Client: The target is a DUF2922 domain-containing protein from Peptoniphilaceae, possibly a single domain of it, and the binder is a 75-residue minibinder.

Target sequence: MDKKYLNLTFVDEGQKQATLRVNTPKDGLDGNTAKAGAQAIVASGIFRAKGKFVAAQKAELVTVTSDTLFTVNE

Starting binder: SFSEEAVAKVKEAIQSIPPDLVEKLAKLVAQAENADEALRSFRRLARKEKNNKFRELGKFFKEVLAFLREEEEEQ

Computed backbone of the complex, before any changes:
Amino acid sequence: MDKKYLNLTFVDEGQKQATLRVNTPKDGLDGNTAKAGAQAIVASGIFRAKGKFVAAQKAELVTVTSDTLFTVNE
Amino acid sequence: SFSEEAVAKVKEAIQSIPPDLVEKLAKLVAQAENADEALRSFRRLARKEKNNKFRELGKFFKEVLAFLREEEEEQ
Repeated sequence: MDKKYLNLTFVDEGQKQATLRVNTPKDGLDGNTAKAGAQAIVASGIFRAKGKFVAAQKAELVTVTSDTLFTVNE
Repeated sequence: SFSEEAVAKVKEAIQSIPPDLVEKLAKLVAQAENADEALRSFRRLARKEKNNKFRELGKFFKEVLAFLREEEEEQ
């Protein structure tokens, strides 16, 4: 079973980046939806790095796939 | 689309919180491994500081997460 998470990367007023990981993102989350959520975080000011966030830099939908080569069980 | 009204309400709440408490929250959130830990930090600070404005921040963040994550329809 693949695991997915959403990485939202923000940039602050000093050009420092910060990433927020969101577990269990919607299947097929589109870029406009991800952008809207990230921009709401920036506009609200609820998060910051060393400085206030001034932009949502990117959103990455990360899929982690594992192939089980062997398992030890009963 | 996310509500501009909700964003404006949170911005006002943040302005009413002492800056050093906002900075404390930012550090806790920056240390969070994921969004769920960040959400717990909002709740924790709301109780510790007796400041309902942190609770409002947590509600806003929870709404943003619901906008981005799978709904809890299975539970």

What does the site look like?

Consultant: On the target it spans a strand from Leu20 to Asn23, the loop after it, a helix from Thr33 to Ser44, and a loop carrying Ile46, Phe47 and Arg48. Much of it is nonpolar. All structures and outcomes here are predictions, with no measured affinities behind them. Each round edits the reference, meaning the best binder so far, and is compared with it.

Client: Round one makes Ala38Val and Phe61Lys. What happens?

Consultant: Computed binding goes down sharply. In the reference, both positions touch the target's Phe47, and Phe61 also meets its Leu20 and Ile46. The edited binder cannot be placed reliably. Burying a charge among those greasy side chains is a likely cause, though the bulkier valine may contribute.

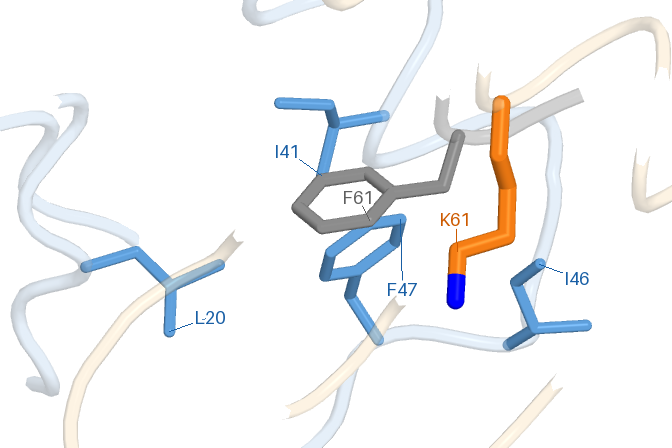
Phe61Lys near the target's Leu20, Ile46 and Phe47, with the old side chain gray, the new one orange and target residues blue. These views use one predicted model apiece and draw its polar contacts as dashes; some don't hold up in repeat predictions, and the text doesn't count them.

Client: What about Ile14Phe with Phe42Trp?

Consultant: The pair is computed to be unfavorable. Binder position 14 keeps the target's Gly45 but loses Ile46, while Trp42 has the same partners as before. The binder's Phe61 also leaves the target's Leu20, so the extra bulk may disturb nearby packing.

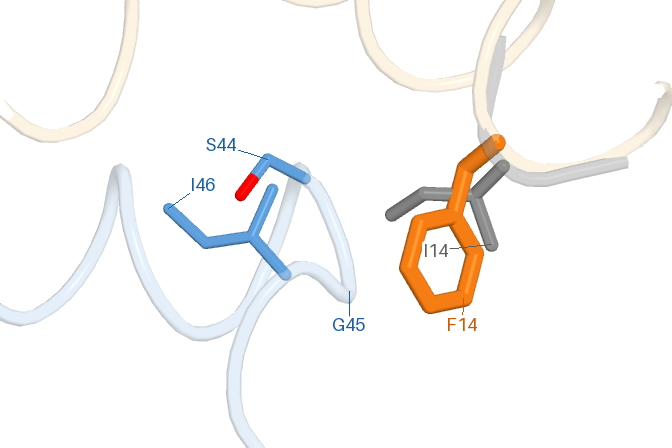
Ile14Phe beside the target's Ser44, Gly45 and Ile46.

Client: And Asn34Ser with Phe61Gln?

Consultant: That is a predicted loss. Ser34 still touches the target's Arg21, but Gln61 reaches only Ile46 and Phe47, giving up Leu20. A polar amide probably suits this patch less well than a phenyl ring.

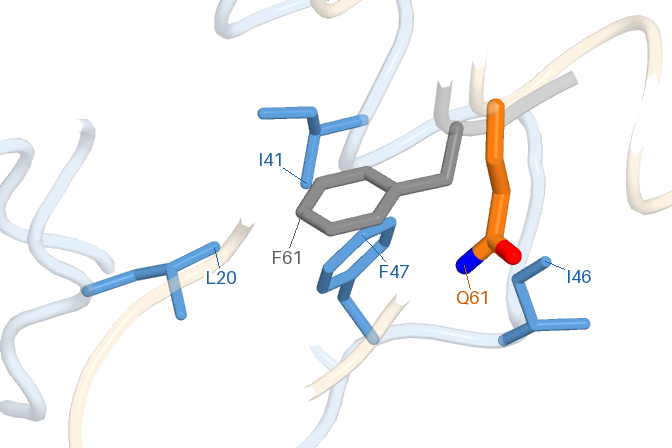
Phe61Gln among the target's Leu20, Ile46 and Phe47.

Client: Next come Leu25Met, Phe60Ala and Phe61Tyr.

Consultant: Together they are expected to reduce affinity. Binder position 25 only grazes the target either way. Phe60 covers the target's Ala40, Ser44 and Ile46, contacts that the short alanine gives up, and Tyr61 misses Leu20. Either aromatic edit could be responsible.

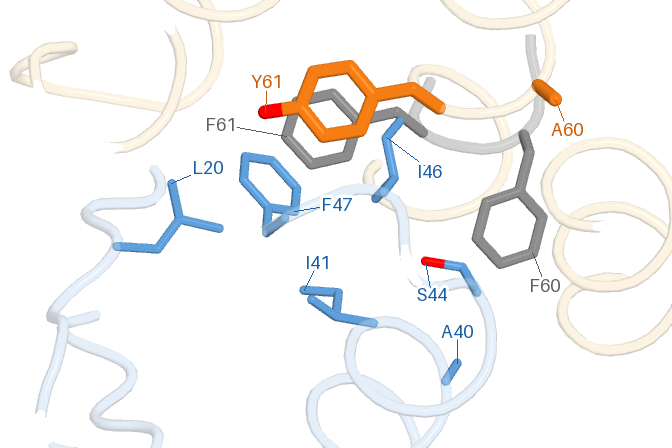
Phe60Ala and Phe61Tyr facing the target's Leu20, Ala40, Ser44, Ile46 and Phe47.

Client: How do Asn34Asp and Glu70Phe fare?

Consultant: Computed binding goes up, and this becomes the reference. Asp34 adds a salt bridge to the target's Arg21 and a hydrogen bond to its Asn23. Phe70 keeps the backbone bond to the target's Thr24. It drops the glutamate's contacts with Lys26 and Asp27, but also removes a negative charge beside that aspartate. Better charge matching at either position could explain the result.

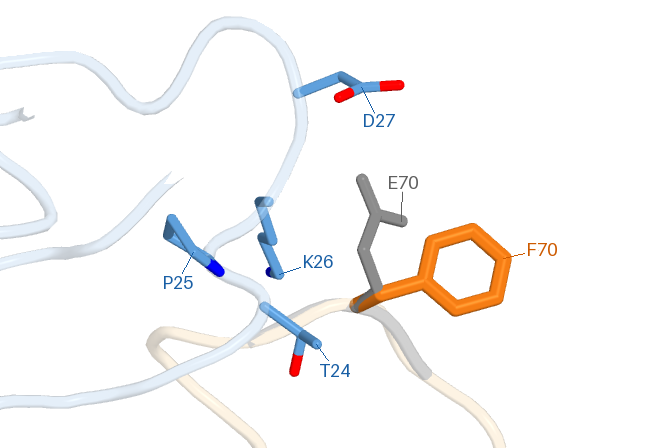
Glu70Phe alongside the target's Thr24, Lys26 and Asp27.

Client: Round six combines Val7Gly, Asp36Gln and Phe61Tyr.

Consultant: The predicted loss is large. Gly7 gives up the valine's contacts with the target's Ala43 and Ser44, and glycine tends to weaken a helix. Tyr61 again misses the target's Leu20. Gln36 gains a hydrogen bond to the backbone of the target's Asn23, which the aspartate hardly reaches, but that does not compensate.

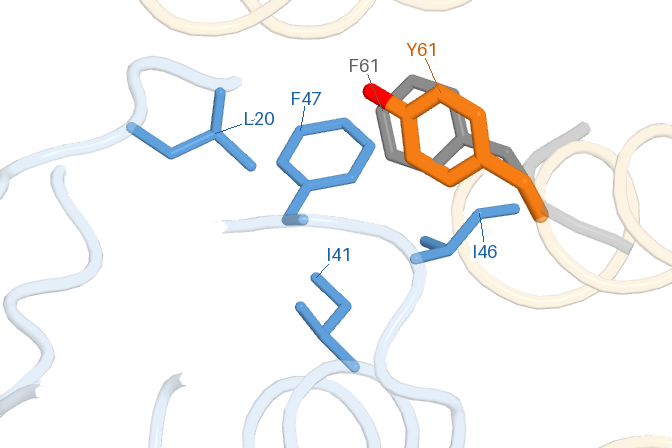
Phe61Tyr near the target's Leu20, Ile46 and Phe47.

Client: Suppose Asp36Gln and Phe61Tyr come with Ser3Met instead?

Consultant: Computed binding goes down, though less steeply. Met3 reaches the target's Ala40, where serine has no lasting contact, while Gln36 and Tyr61 behave as before. The milder drop could reflect keeping the binder's Val7, adding Met3, or both.

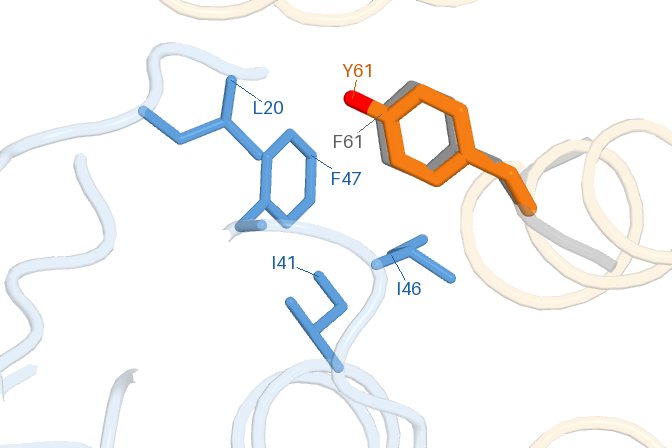
Phe61Tyr with the target's Leu20, Ile41, Ile46 and Phe47.

Client: What about Ser3Met, Ile14Val and Glu72His?

Consultant: This set is expected to enhance affinity and is carried forward. The binder's Met3 and Val7 meet the target's Ala40 in place of Phe2. Val14 retains the target's Gly45 and Ile46, and the binder's Val10 now reaches Ile46 too. Position 72 makes no lasting contact in either form. The first helix may sit more snugly, but no edit can be credited alone.

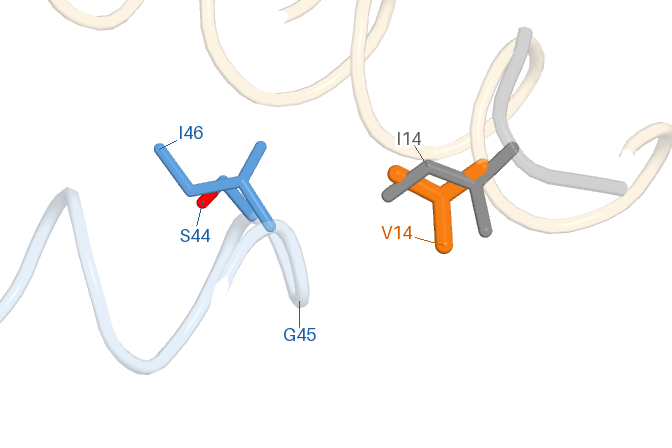
Ile14Val against the target's Gly45 and Ile46.

Client: Then Asp20His and Ala26Ile?

Consultant: They are computed to be unfavorable. Binder position 20 stays clear of the target, and Ile26 lies against the target's Arg48 just as alanine does. The binder's Val7 loses the target's Ser44, but the contacts offer little explanation.

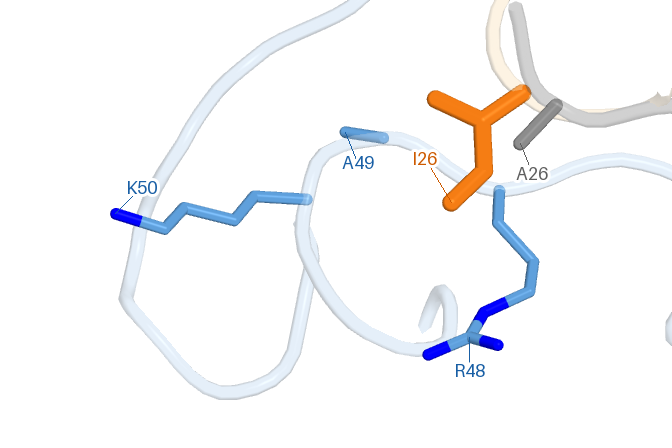
Ala26Ile next to the target's Arg48, Ala49 and Lys50.

Client: And Ala26Ile paired with Asp36Gln?

Consultant: Computed binding falls a long way. Ile26 still touches the target's Arg48, and Gln36 gains hydrogen bonds to its Asn23. However, the binder's Val7, Val10 and Val14 lose the target's Ser44, Ile46 and Gly45, respectively. The new bonds seem a poor trade for that packing.

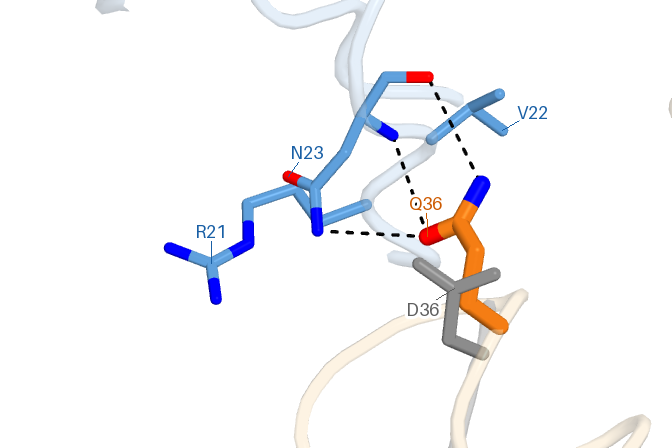
Asp36Gln by the target's Arg21, Val22 and Asn23.

Client: Round eleven makes Lys11Ala and Ala26Ile.

Consultant: These are expected to reduce affinity greatly. Ala11 gives up the lysine's light touch on the target's Ala43 and Ser44. Ile26 adds the target's Ile46, and the binder's Glu23 forms a salt bridge with Arg48, yet the same three valine contacts disappear. The larger residue at 26 may be nudging the first helix away.

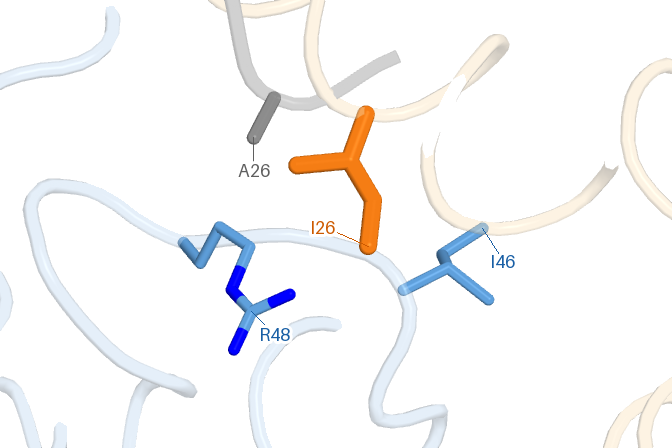
Ala26Ile near the target's Ile46 and Arg48.

Client: What do Leu28Val, Asp36Gln and Leu57Val do?

Consultant: They bring a predicted loss. Binder position 28 stays out of contact, Val57 retains the target's Ile46, and Gln36 again bonds to its Asn23. Elsewhere, some packing against the target's Ser44, Gly45 and Phe47 goes. Shortening two leucines may loosen the binder's helices.

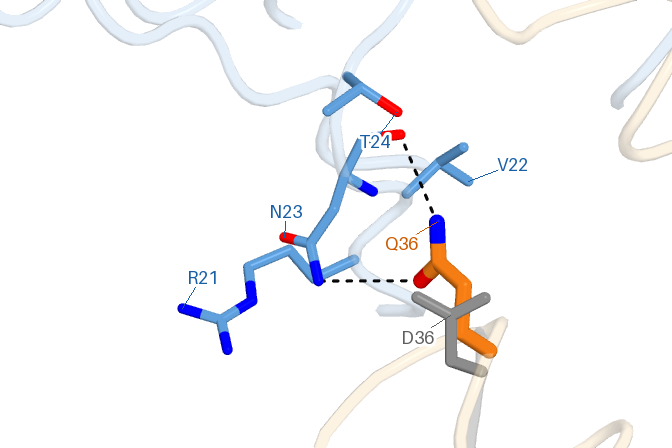
Asp36Gln along the target's stretch from Arg21 to Thr24.

Client: How about Val22Lys with Phe42Met?

Consultant: The pair is computed to be favorable and makes the new reference. Lys22 loses the valine's faint contact with the target's Arg48. Met42 keeps the target's Phe47 but releases Ile46, and the binder's Leu25 takes over from Ala38 against Phe47. Flexible methionine may let the helices settle around that ring, although the lysine's share is unknown.

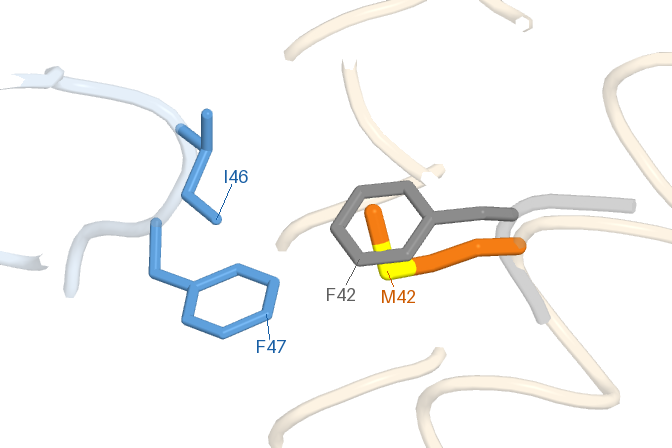
Phe42Met beside the target's Ile46 and Phe47.

Client: What do Lys11Ala and Ala26Ile do on this reference?

Consultant: Computed binding goes down. Ala11 keeps the target's Ser44 but loses Ala43, and Ile26 gains no new partner. The binder's Val7 regains the target's Ser44, while Val10 loses both Ser44 and Ile46, again suggesting a disturbed first helix.

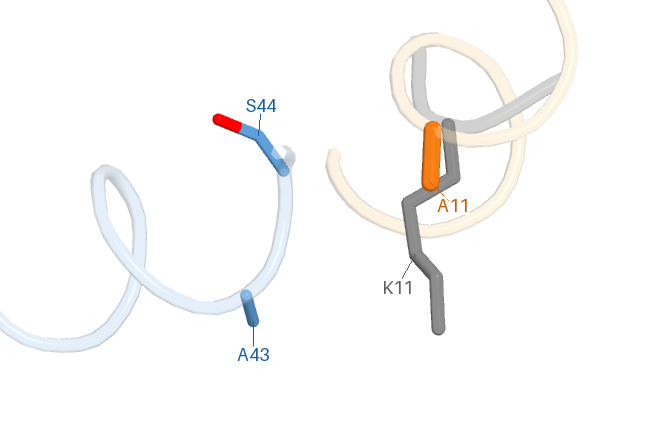
Lys11Ala facing the target's Ala43 and Ser44.

Client: And Glu5Ala with Glu71Gly?

Consultant: Computed binding is essentially unchanged, so the reference stays. Binder position 5 has no lasting contact, and 71 only brushes the target's Lys26 before and after. Both appear peripheral.

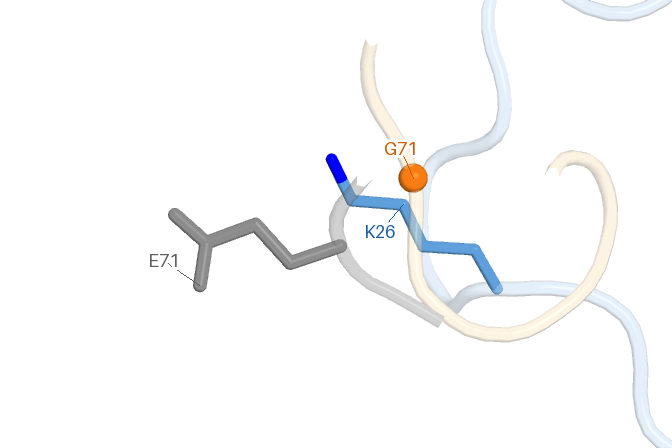
Glu71Gly near the target's Lys26.

Client: What follows from Phe67Val, Leu68Asn and Arg69Lys?

Consultant: A large predicted loss. In the reference, Phe67 covers the target's Thr33, Ala36 and Gly37, Leu68 touches its Leu6 and bonds backbone to backbone with Lys26, and Arg69 bonds to the backbone of its Asn23. After the edits the binder shifts: Val67 and Lys69 lie against the target's Thr24, and Asn68 makes no lasting contact. This segment probably anchors the binder.

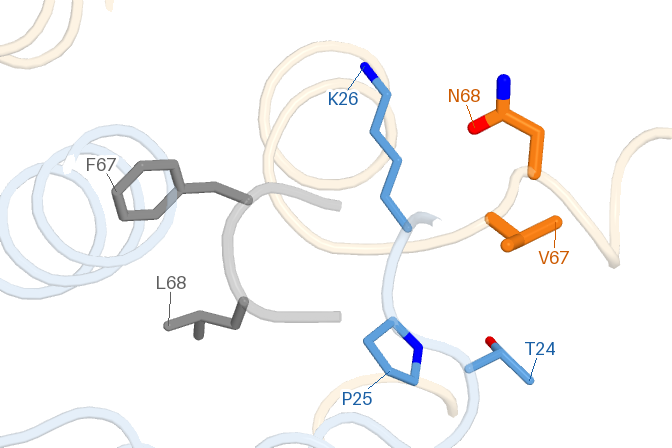
Phe67Val and Leu68Asn near the target's Thr24, Pro25 and Lys26, with the old binder overlaid on the new pose.

Client: Which design comes out best overall?

Consultant: The one from round thirteen, carrying Ser3Met, Ile14Val, Val22Lys, Asn34Asp, Phe42Met, Glu70Phe and Glu72His. It shows a large predicted gain over the start, and its interface is modelled with confidence.

Final binder: SFMEEAVAKVKEAVQSIPPDLKEKLAKLVAQAEDADEALRSMRRLARKEKNNKFRELGKFFKEVLAFLRFEHEEQ

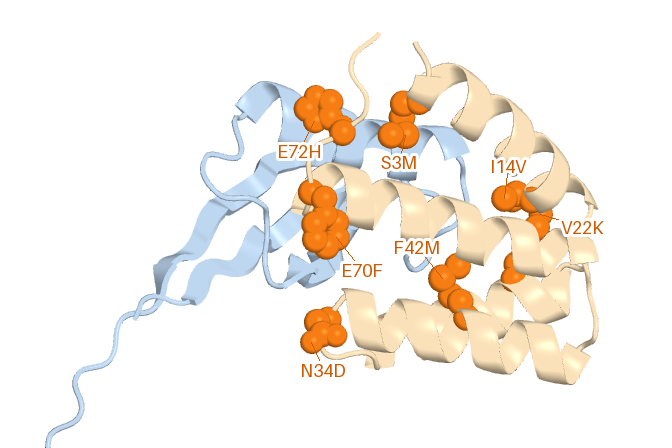
The final complex, with the target pale blue, the binder pale orange and side chains that differ from the start as orange spheres.

Client: So what does this target want from a binder?

Consultant: The predictions favor nonpolar cover for the target's Leu20, Ile46, Phe47 and adjoining helix. On the binder, that means phenylalanine at 60, 61 and 67, leucine at 68, compact valines at 7, 10 and 14, and Leu25 and Met42 against the target's Phe47. At the polar edge, they favor the binder's Asp34 opposite Arg21, Arg69 by the Asn23 backbone, and no acid at 70 near the target's Asp27.

They disfavor designs with lysine, glutamine or tyrosine at binder position 61, larger rings at 14 and 42, isoleucine at 26, glutamine at 36, or trimmed side chains at 7, 11, 60 and 67 to 69. Every edit comes in combination, so these preferences are inferences. Across the rounds, the predictions favor preserving the nonpolar packing over adding polar bonds at its expense.